Antibody Fv variants against the RNA-binding protein KhpA from Bacillaceae

Target sequence: MGQTIELVKTLVKALVEHPEEVHVTEQVQEREVRFRLTVHPEDIRHVIGRRGRTIQAIRTVVAAAMASPGMRIHLEVHQREGVEE

Starting heavy chain (HC) and light chain (LC), each numbered sequentially: VH: DVQLQESGPSLVKPSQTLSLTCSVTGDSVTSHERSWIRKFPGNRLEYMGFVSRRGRISYNPSLKSRISITRDTSKNQYYLDLNSVTTEDTATYYCANGGIKYWGQGTLVTVSA VL: DIVLTQSPATLSVTPGNSVSLSCRASQSVQKLLHWYQQKSHESPRLLIKYATQSLSGIPSRFSGSGSGTDFTLSINSVETEDFGMYFCQQEDGDYLTFGGGTKLEIK

Computed backbone of the complex, before any changes:
């Protein structure tokens, strides 16, 4: 589980223009893990990608790495509040 | 505060290269994506392209063979070159930052023989 | 690439009334759609980002809704300072496009 959050951070930092602004938290529930991704406002589109393909690819890789059948993965992308745009 | 200011010729002849400069103050030119947008007579806006914070270039496909966007960190400026212009390139040209939140005042460029 | 169709092209309204402006995308742009206002002789001003998020300093009478292909900018109780052009813009991928605009004018 802790290794999975580092994978998410690594993938997101590689995609964005402001890797120093990337922050990831996770919240685990019985059948679900939620990763809250906070990025620079300019980088929202880089994480989501055309037609959502980038964030879906991240979800697919993270789900495979978790080796936890039946666990739903949610990736929520938020902009960093208070960061000068 | 961040300010973007376009400069360059107001009149360019057909077949020449249109060259514009955007001067950035209050921010480093490398702190954000830097873009060029133009507004044609009749109020149509066209996104031309950008240079990313890390130097990645992306151009509007309709302009790809004619456009170049570059930057100079020592002068805190970035540039638009548009080759082989025609009268259809007459427009007001704006520089803007990555989220297109900060825009310059715009500079009218007329392409005329 | 992705075409944004704004309707109506012109919208005449008496101040105090509410209006809705439409932007339709030729394919899904998810929530990567933004709204701009441009008044005469001014540069565009960003009002709403990511379909629904108002920028600081934008009057609360402006709101956005929608996702995917159908988006709406709503202005409750239009004020005289609101007249001008409104553009939607998408950023799904590397090539940003704008809609053709809606002119909001006094009736």
């Amino acid at each position: 589980m802790g290794q999975t959050i580092e994978l998410v951070k690594t993938l997101v930092k590689a995609l964005v223009e402001h890797p120093e602004e990337v922050h990831v938290t996770e919240q685990v529930q019985e059948r679900e893990v939620r990763f809250r991704l906070t990025v620079h406002p300019e980088d929202i589109r880089h994480v989501i990608g055309r037609r959502g393909r980038t964030i879906q690819a991240i979800r697919t890789v993270v789900a495979a790495a978790m080796a936890s059948p039946g666990m739903r993965i949610h990736l929520e992308v938020h902009q960093r509040e208070g960061v000068e745009e | 505060d961040v300010q973007l200011q376009e400069s360059g010729p107001s009149l360019v002849k057909p077949s020449q290269t249109l060259s514009l400069t955007c001067s950035v103050t209050g921010d480093s030119v490398t702190s954000h994506e830097r873009s060029w947008i133009r507004k044609f007579p009749g109020n149509r806006l066209e996104y031309m392209g950008f240079v990313s914070r890390r130097g990645r270039i992306s151009y509007n496909p309709s302009l790809k063979s004619r456009i170049s966007i570059t930057r100079d960190t020592s002068k805190n400026q970035y540039y638009l070159d548009l080759n082989s212009v025609t009268t259809e390139d007459t427009a007001t040209y704006y520089c803007a930052n990555g989220g297109i939140k900060y825009w310059g005042q715009g500079t009218l460029v007329t392409v005329s023989a | 690439d992705i075409v944004l169709t704004q309707s109506p092209a012109t919208l005449s309204v008496t101040p105090g009334n509410s209006v809705s402006l439409s932007c339709r995308a030729s394919q899904s742009v998810q929530k990567l759609l933004h709204w701009y206002q441009q008044k005469s002789h001014e540069s565009p001003r960003l009002l709403i980002k990511y379909a629904t998020q108002s920028l600081s300093g934008i009057p609360s009478r402006f709101s956005g809704s929608g996702s995917g292909t159908d988006f709406t900018l709503s202005i409750n109780s239009v004020e005289t300072e609101d007249f001008g052009m409104y553009f939607c813009q998408q950023e799904d991928g590397d090539y940003l496009t704008f809609g053709g605009g809606t002119k909001l004018e006094i009736k």

All structures and binding effects were computed, and none was measured.

1. LC Q30G and LC D92E together gave a predicted loss of affinity, and the starting sequence remained the working design. Q30, in CDR-L1, had hydrogen-bonded to the backbone of target G49 and G52 and rested against target R51. D92, in CDR-L3, had packed against target R50 and hydrogen-bonded to the R51 backbone. The variant could not be placed reliably on the target. Both mutations may have disturbed the hold on this loop, but their effects could not be separated here.

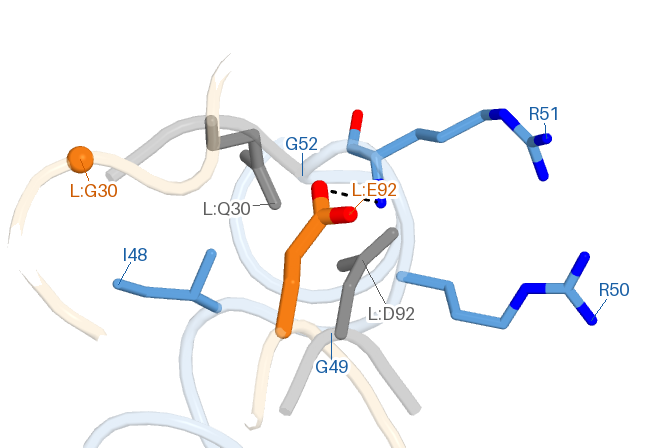
LC Q30G and D92E with target I48 to G52, showing old side chains in gray, new ones in orange and target residues in blue. Here and below, any dashes link polar atoms that lie close in one sampled model; the text counts only contacts that most of the models share.

2. When HC F50I and LC E91R were applied, contact with the target was expected to weaken, and neither was kept. F50, in CDR-H2, had only grazed target R45, whereas E91, in CDR-L3, had packed against it and formed a salt bridge. No dependable pose emerged. Putting a positive charge beside an arginine is a plausible cause, although F50I may have contributed.

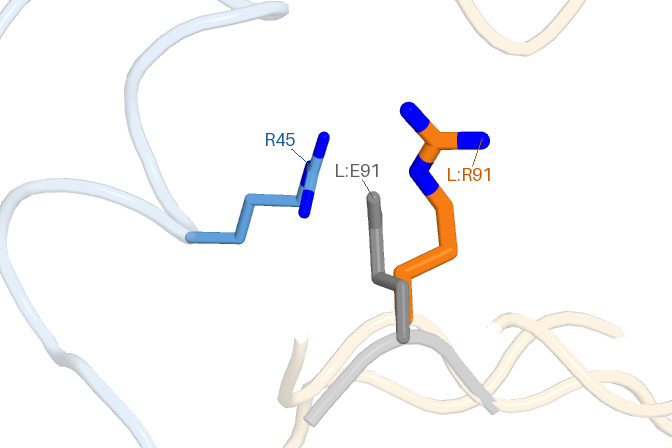
LC E91R with target R45.

3. Adding LC D92E alone was predicted to make binding weaker, so D92 stayed. Glutamate keeps the negative charge but is longer by a methylene group. The new contacts were unresolved, but the extra reach may have spoiled the fit against target R50 and the R51 backbone. This mutation was thus unfavorable even without Q30G.

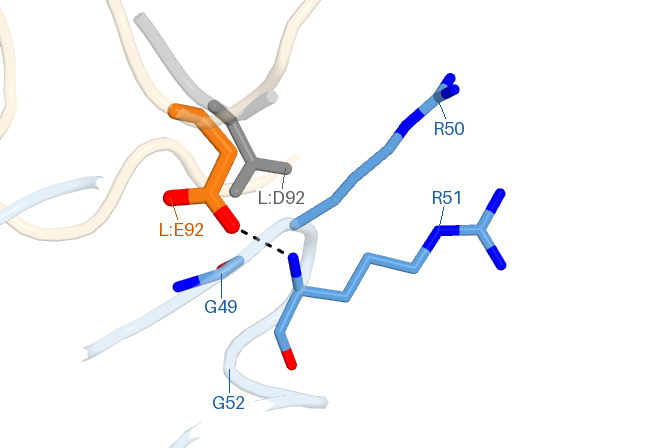
LC D92E with target G49 to G52.

4. With LC D92Q, the binder likely ranked below the working design, and the mutation was dropped. Glutamine can hydrogen-bond, but it is longer than aspartate and uncharged, presumably a poorer match for target R50 and R51. Its position against them remained uncertain.

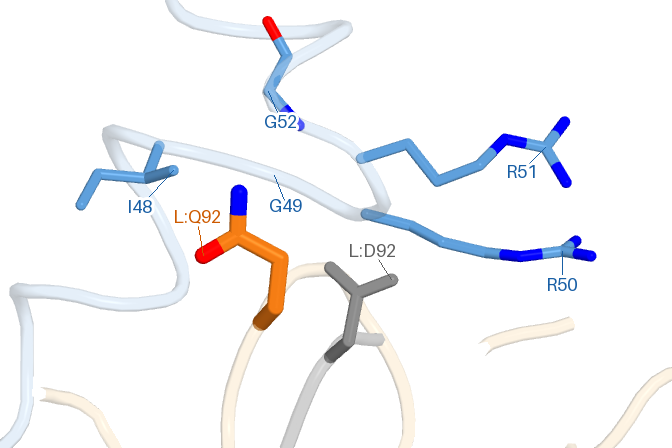
LC D92Q with target I48 to G52.

5. LC D92A was likely detrimental to binding and was also discarded. Alanine is small and has no side-chain group to hydrogen-bond with the target R51 backbone. Again there was no trustworthy pose, but excess length could not explain this loss. The position seemed to need aspartate's short reach and its carboxylate together.

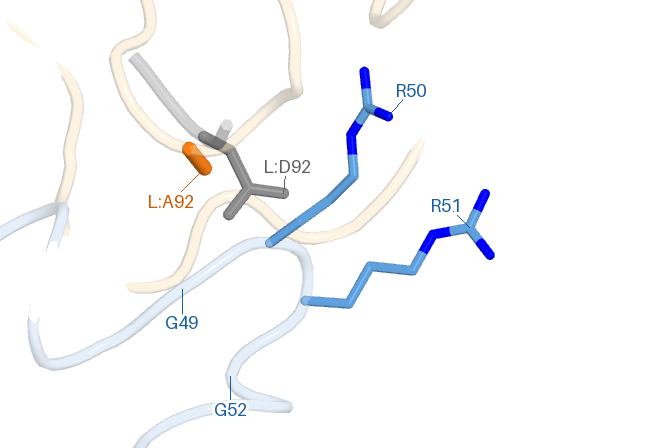
LC D92A laid onto the earlier design's pose, with target G49 to G52.

6. For LC L32R, the prediction was little change in affinity, and the working design kept its leucine. L32, in CDR-L1, had packed against target R45 and I48 on a helix. Arginine's aliphatic stem might replace some of that packing, but the variant's placement was too uncertain to show why a positive charge was tolerated near R45.

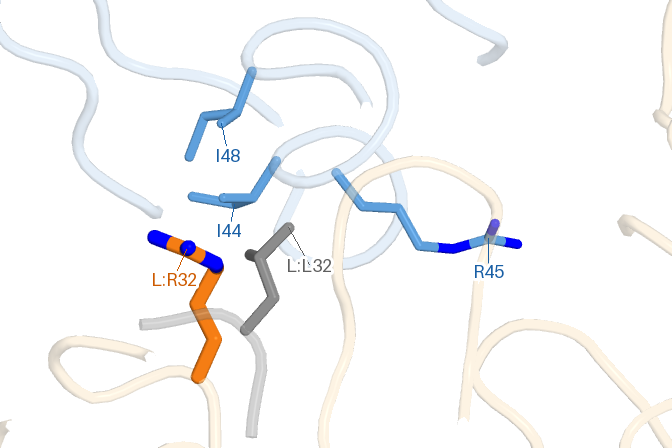
LC L32R with target I44, R45 and I48.

7. When HC H32E was applied, the modelled interaction weakened, and the mutation was set aside. H32, in CDR-H1, had lain against target E42 and E85. No reliable contacts were obtained for the glutamate, but repulsion from these acidic neighbors is a reasonable inference.

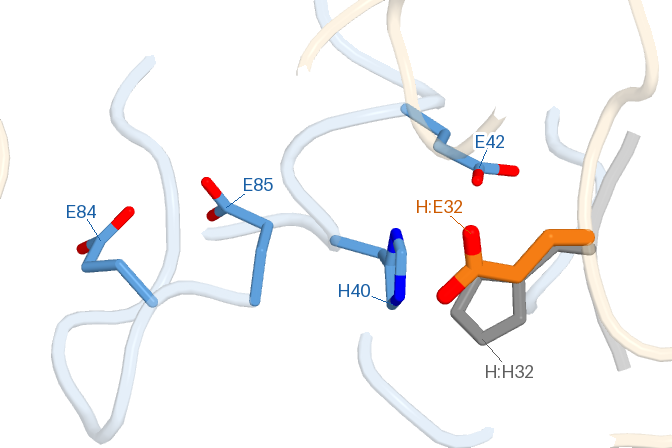
HC H32E with target H40, E42, E84 and E85.

8. Adding HC S52D was expected to loosen binding, so serine was retained. S52, in CDR-H2, had touched target E17 and hydrogen-bonded to it. A serine hydroxyl can donate a hydrogen bond to a carboxylate, while an ionized aspartate cannot and also repels it. That probably explained the loss, though the variant had no well-defined pose.

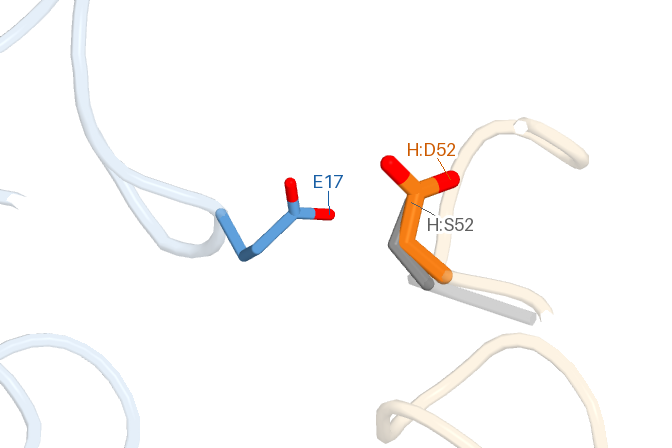
HC S52D laid onto the earlier design's pose, with target E17.

9. With HC E33V and LC Y95H, the binder likely fell below the working design, and neither was carried forward. E33, in CDR-H1, had formed a salt bridge with target R45, while Y95, in CDR-L3, had only brushed target R50. The new arrangement was unresolved. Valine cannot form a salt bridge, making E33V the likelier cause, but it was not tested alone.

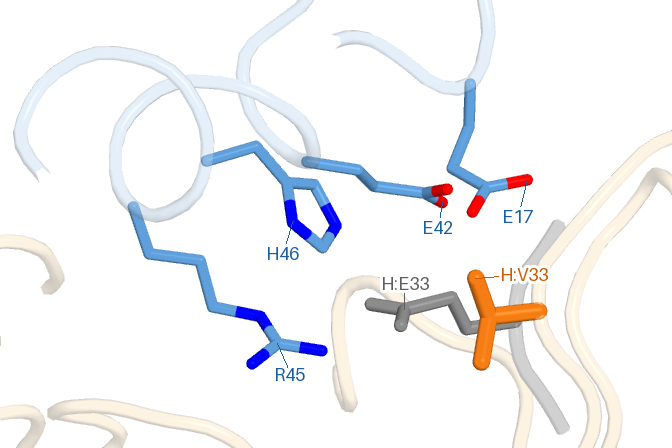
HC E33V with target E17, E42, R45 and H46.

10. LC Y50K was predicted to be detrimental to binding and was not adopted. Y50, in CDR-L2, had hydrogen-bonded to the backbone of target P41 and packed against target I44. Tyrosine suits such a site by combining a broad ring with a hydroxyl. A flexible, charged lysine probably covered this helical surface less well, although its contacts could not be established.

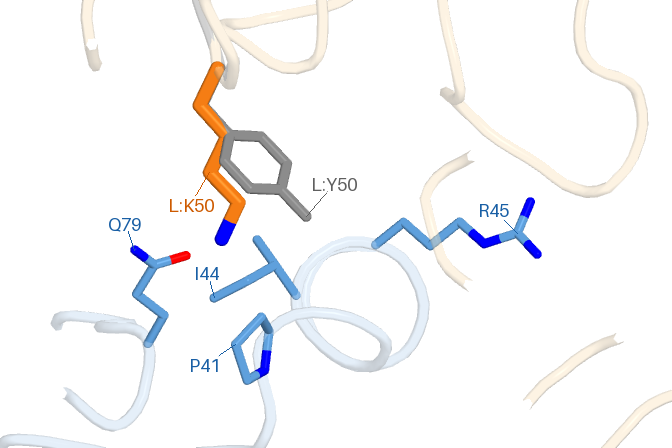
LC Y50K laid onto the earlier design's pose, with target P41, I44, R45 and Q79.

11. For HC S31T, predicted affinity was essentially unchanged, and the working design stood. Serine and threonine alike made only glancing contact with target H18. At this edge of CDR-H1, an added methyl group apparently had little to gain or disturb.

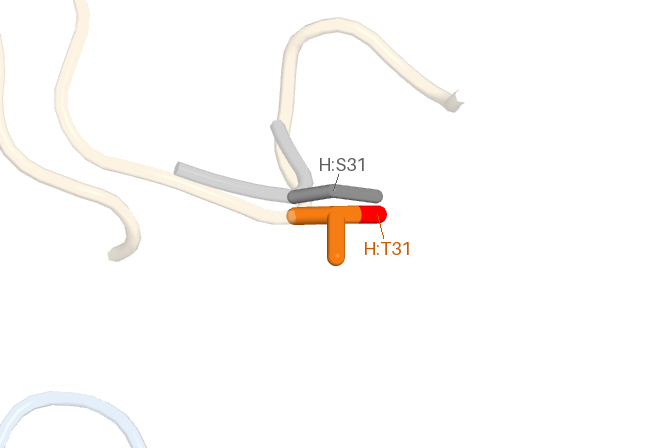
HC S31T, with no target residue close enough to be drawn.

12. When LC D92G and LC Y95R were applied, binding was expected to weaken, and both were left behind. Glycine removed the side chain that had met target R50 and R51, and arginine replaced a tyrosine that had scarcely reached R50. No convincing pose was found. The loss agreed with the other D92 substitutions, but it did not reveal the effect of Y95R itself.

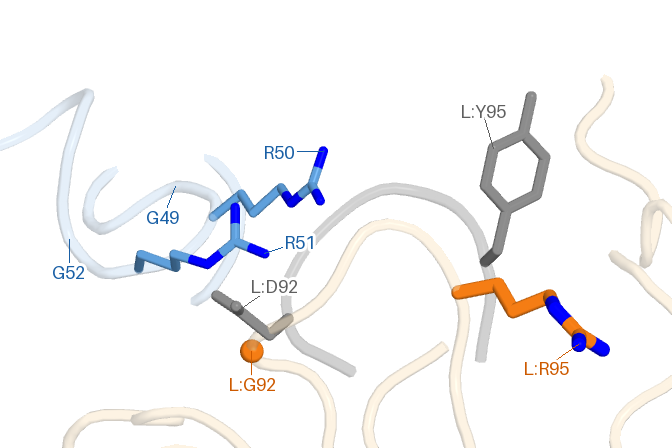
LC D92G and Y95R with target G49 to G52.

13. Adding HC H32L was predicted to make binding tighter, and this variant became the working design. Histidine had contacted target E42 and E85, whereas leucine packed against E42 alone. Elsewhere, LC Q30 lost its hydrogen bonds to the backbone of target G49 and G52, and LC L32 lost its packing against target R45. These losses left the gain unexplained by contacts. Leucine may have fitted the aliphatic part of E42 better, without the repulsion inferred for H32E.

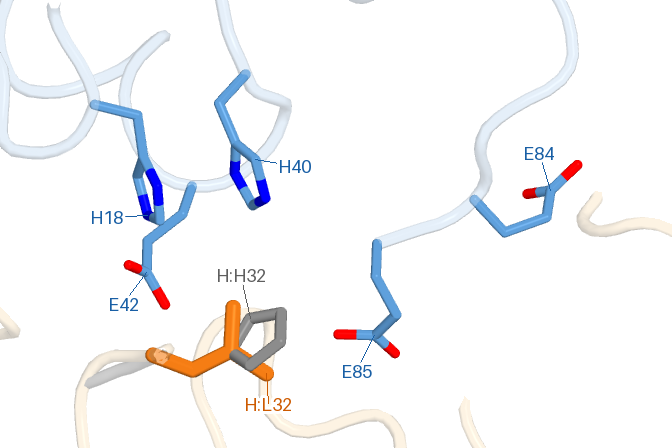
HC H32L with target H18, H40, E42, E84 and E85.

14. With HC L32D and HC G98D, the binder likely ranked far below the new working design, and both were rejected. L32 had packed against target E42, and G98, in CDR-H3, had lightly touched target E42 and E85. The variant could not be positioned with confidence. Both mutations brought negative charge toward an acidic patch, so repulsion was a likely cause, though neither could be blamed individually.

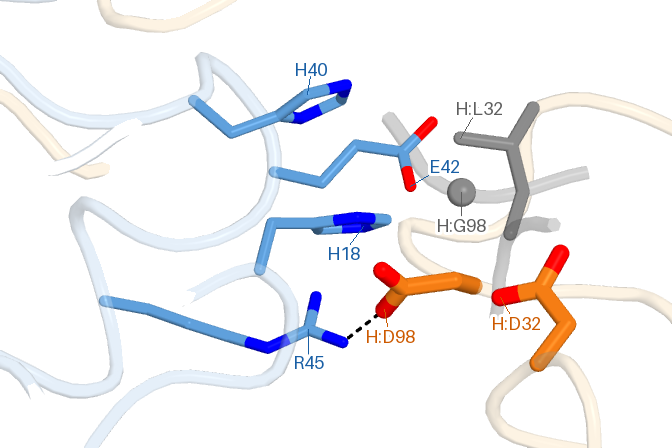
HC L32D and G98D with target H18, H40, E42 and R45.

15. HC S52R and LC Y95R together were likely beneficial for binding, and both joined H32L in the working design. Where serine had hydrogen-bonded to target E17, R52 formed a salt bridge with it and packed against both E17 and target H46, at the price of lying near the positive target R45. LC position 95 had no persistent target contact before or after, and LC Q30 regained its hydrogen bond to the target G52 backbone. The contacts pointed toward S52R, as did the opposite result with S52D, but no variant isolated its contribution.

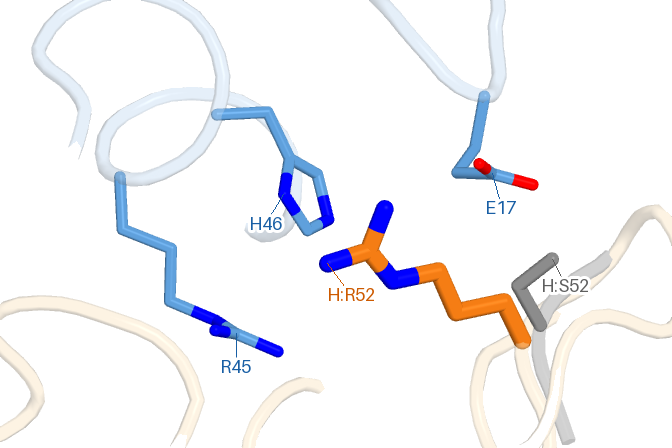
HC S52R with target E17, R45 and H46.

16. For LC Q30V, the prediction was a gain of affinity, and the mutation was kept. Valine gave up glutamine's hydrogen bond to the target G52 backbone but still packed against target R51, and neighboring LC K31 gained contact with target I48. The compact, branched side chain may have let CDR-L1 settle better against the target. The earlier Q30G loss offered no clean comparison, because it had included D92E.

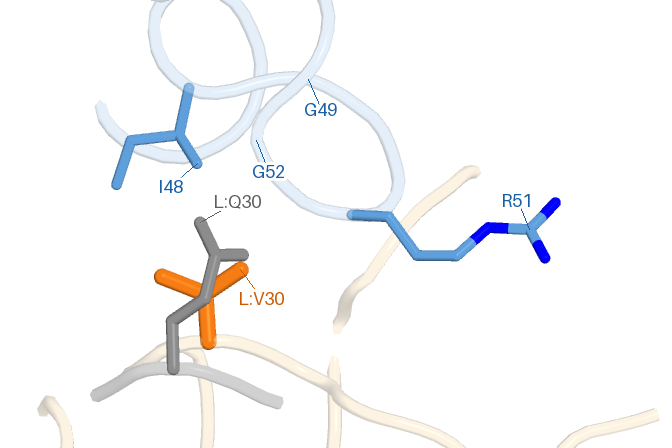
LC Q30V with target I48, G49, R51 and G52.

The best design overall carried HC H32L, HC S52R, LC Q30V and LC Y95R. It was predicted to bind far better than the starting design, with moderate confidence in the modelled interface.

Final sequences: VH: DVQLQESGPSLVKPSQTLSLTCSVTGDSVTSLERSWIRKFPGNRLEYMGFVRRRGRISYNPSLKSRISITRDTSKNQYYLDLNSVTTEDTATYYCANGGIKYWGQGTLVTVSA VL: DIVLTQSPATLSVTPGNSVSLSCRASQSVVKLLHWYQQKSHESPRLLIKYATQSLSGIPSRFSGSGSGTDFTLSINSVETEDFGMYFCQQEDGDRLTFGGGTKLEIK

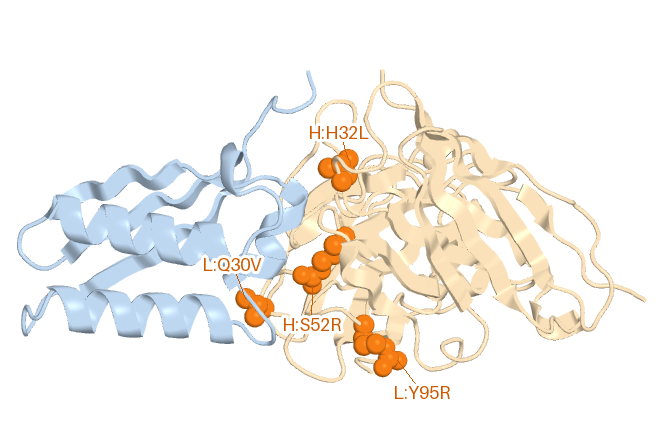
The whole final complex, with the target in pale blue, the binder in pale orange and side chains that differ from the start as orange spheres.

For this target, the predictions favored acidic side chains around target R45. In the final model, HC E33 and LC D94 formed salt bridges with it, LC E91 and L32 packed against it, and the LC G93 backbone hydrogen-bonded to it. At target R50 and R51, they favored aspartate specifically at LC 92, with a compact hydrophobic residue at LC 30. Target P41 and I44 suited the hydroxyl and ring of LC Y50, while target I48 was covered by LC K31 and L32.

The target's acidic surfaces were matched by positive or nonpolar partners. HC R52 paired with target E17, HC R53 with target E20 and HC K101 with target E84, while HC R54 lay against target E17 and P19. Of these, only position 52 was varied. Leucine was preferred at HC 32, although it was not among the final model's main contacts. The predictions argued against adding acids near target E17, E42 or E85, replacing LC D92 or Y50, and, less certainly, removing the acids that faced target R45.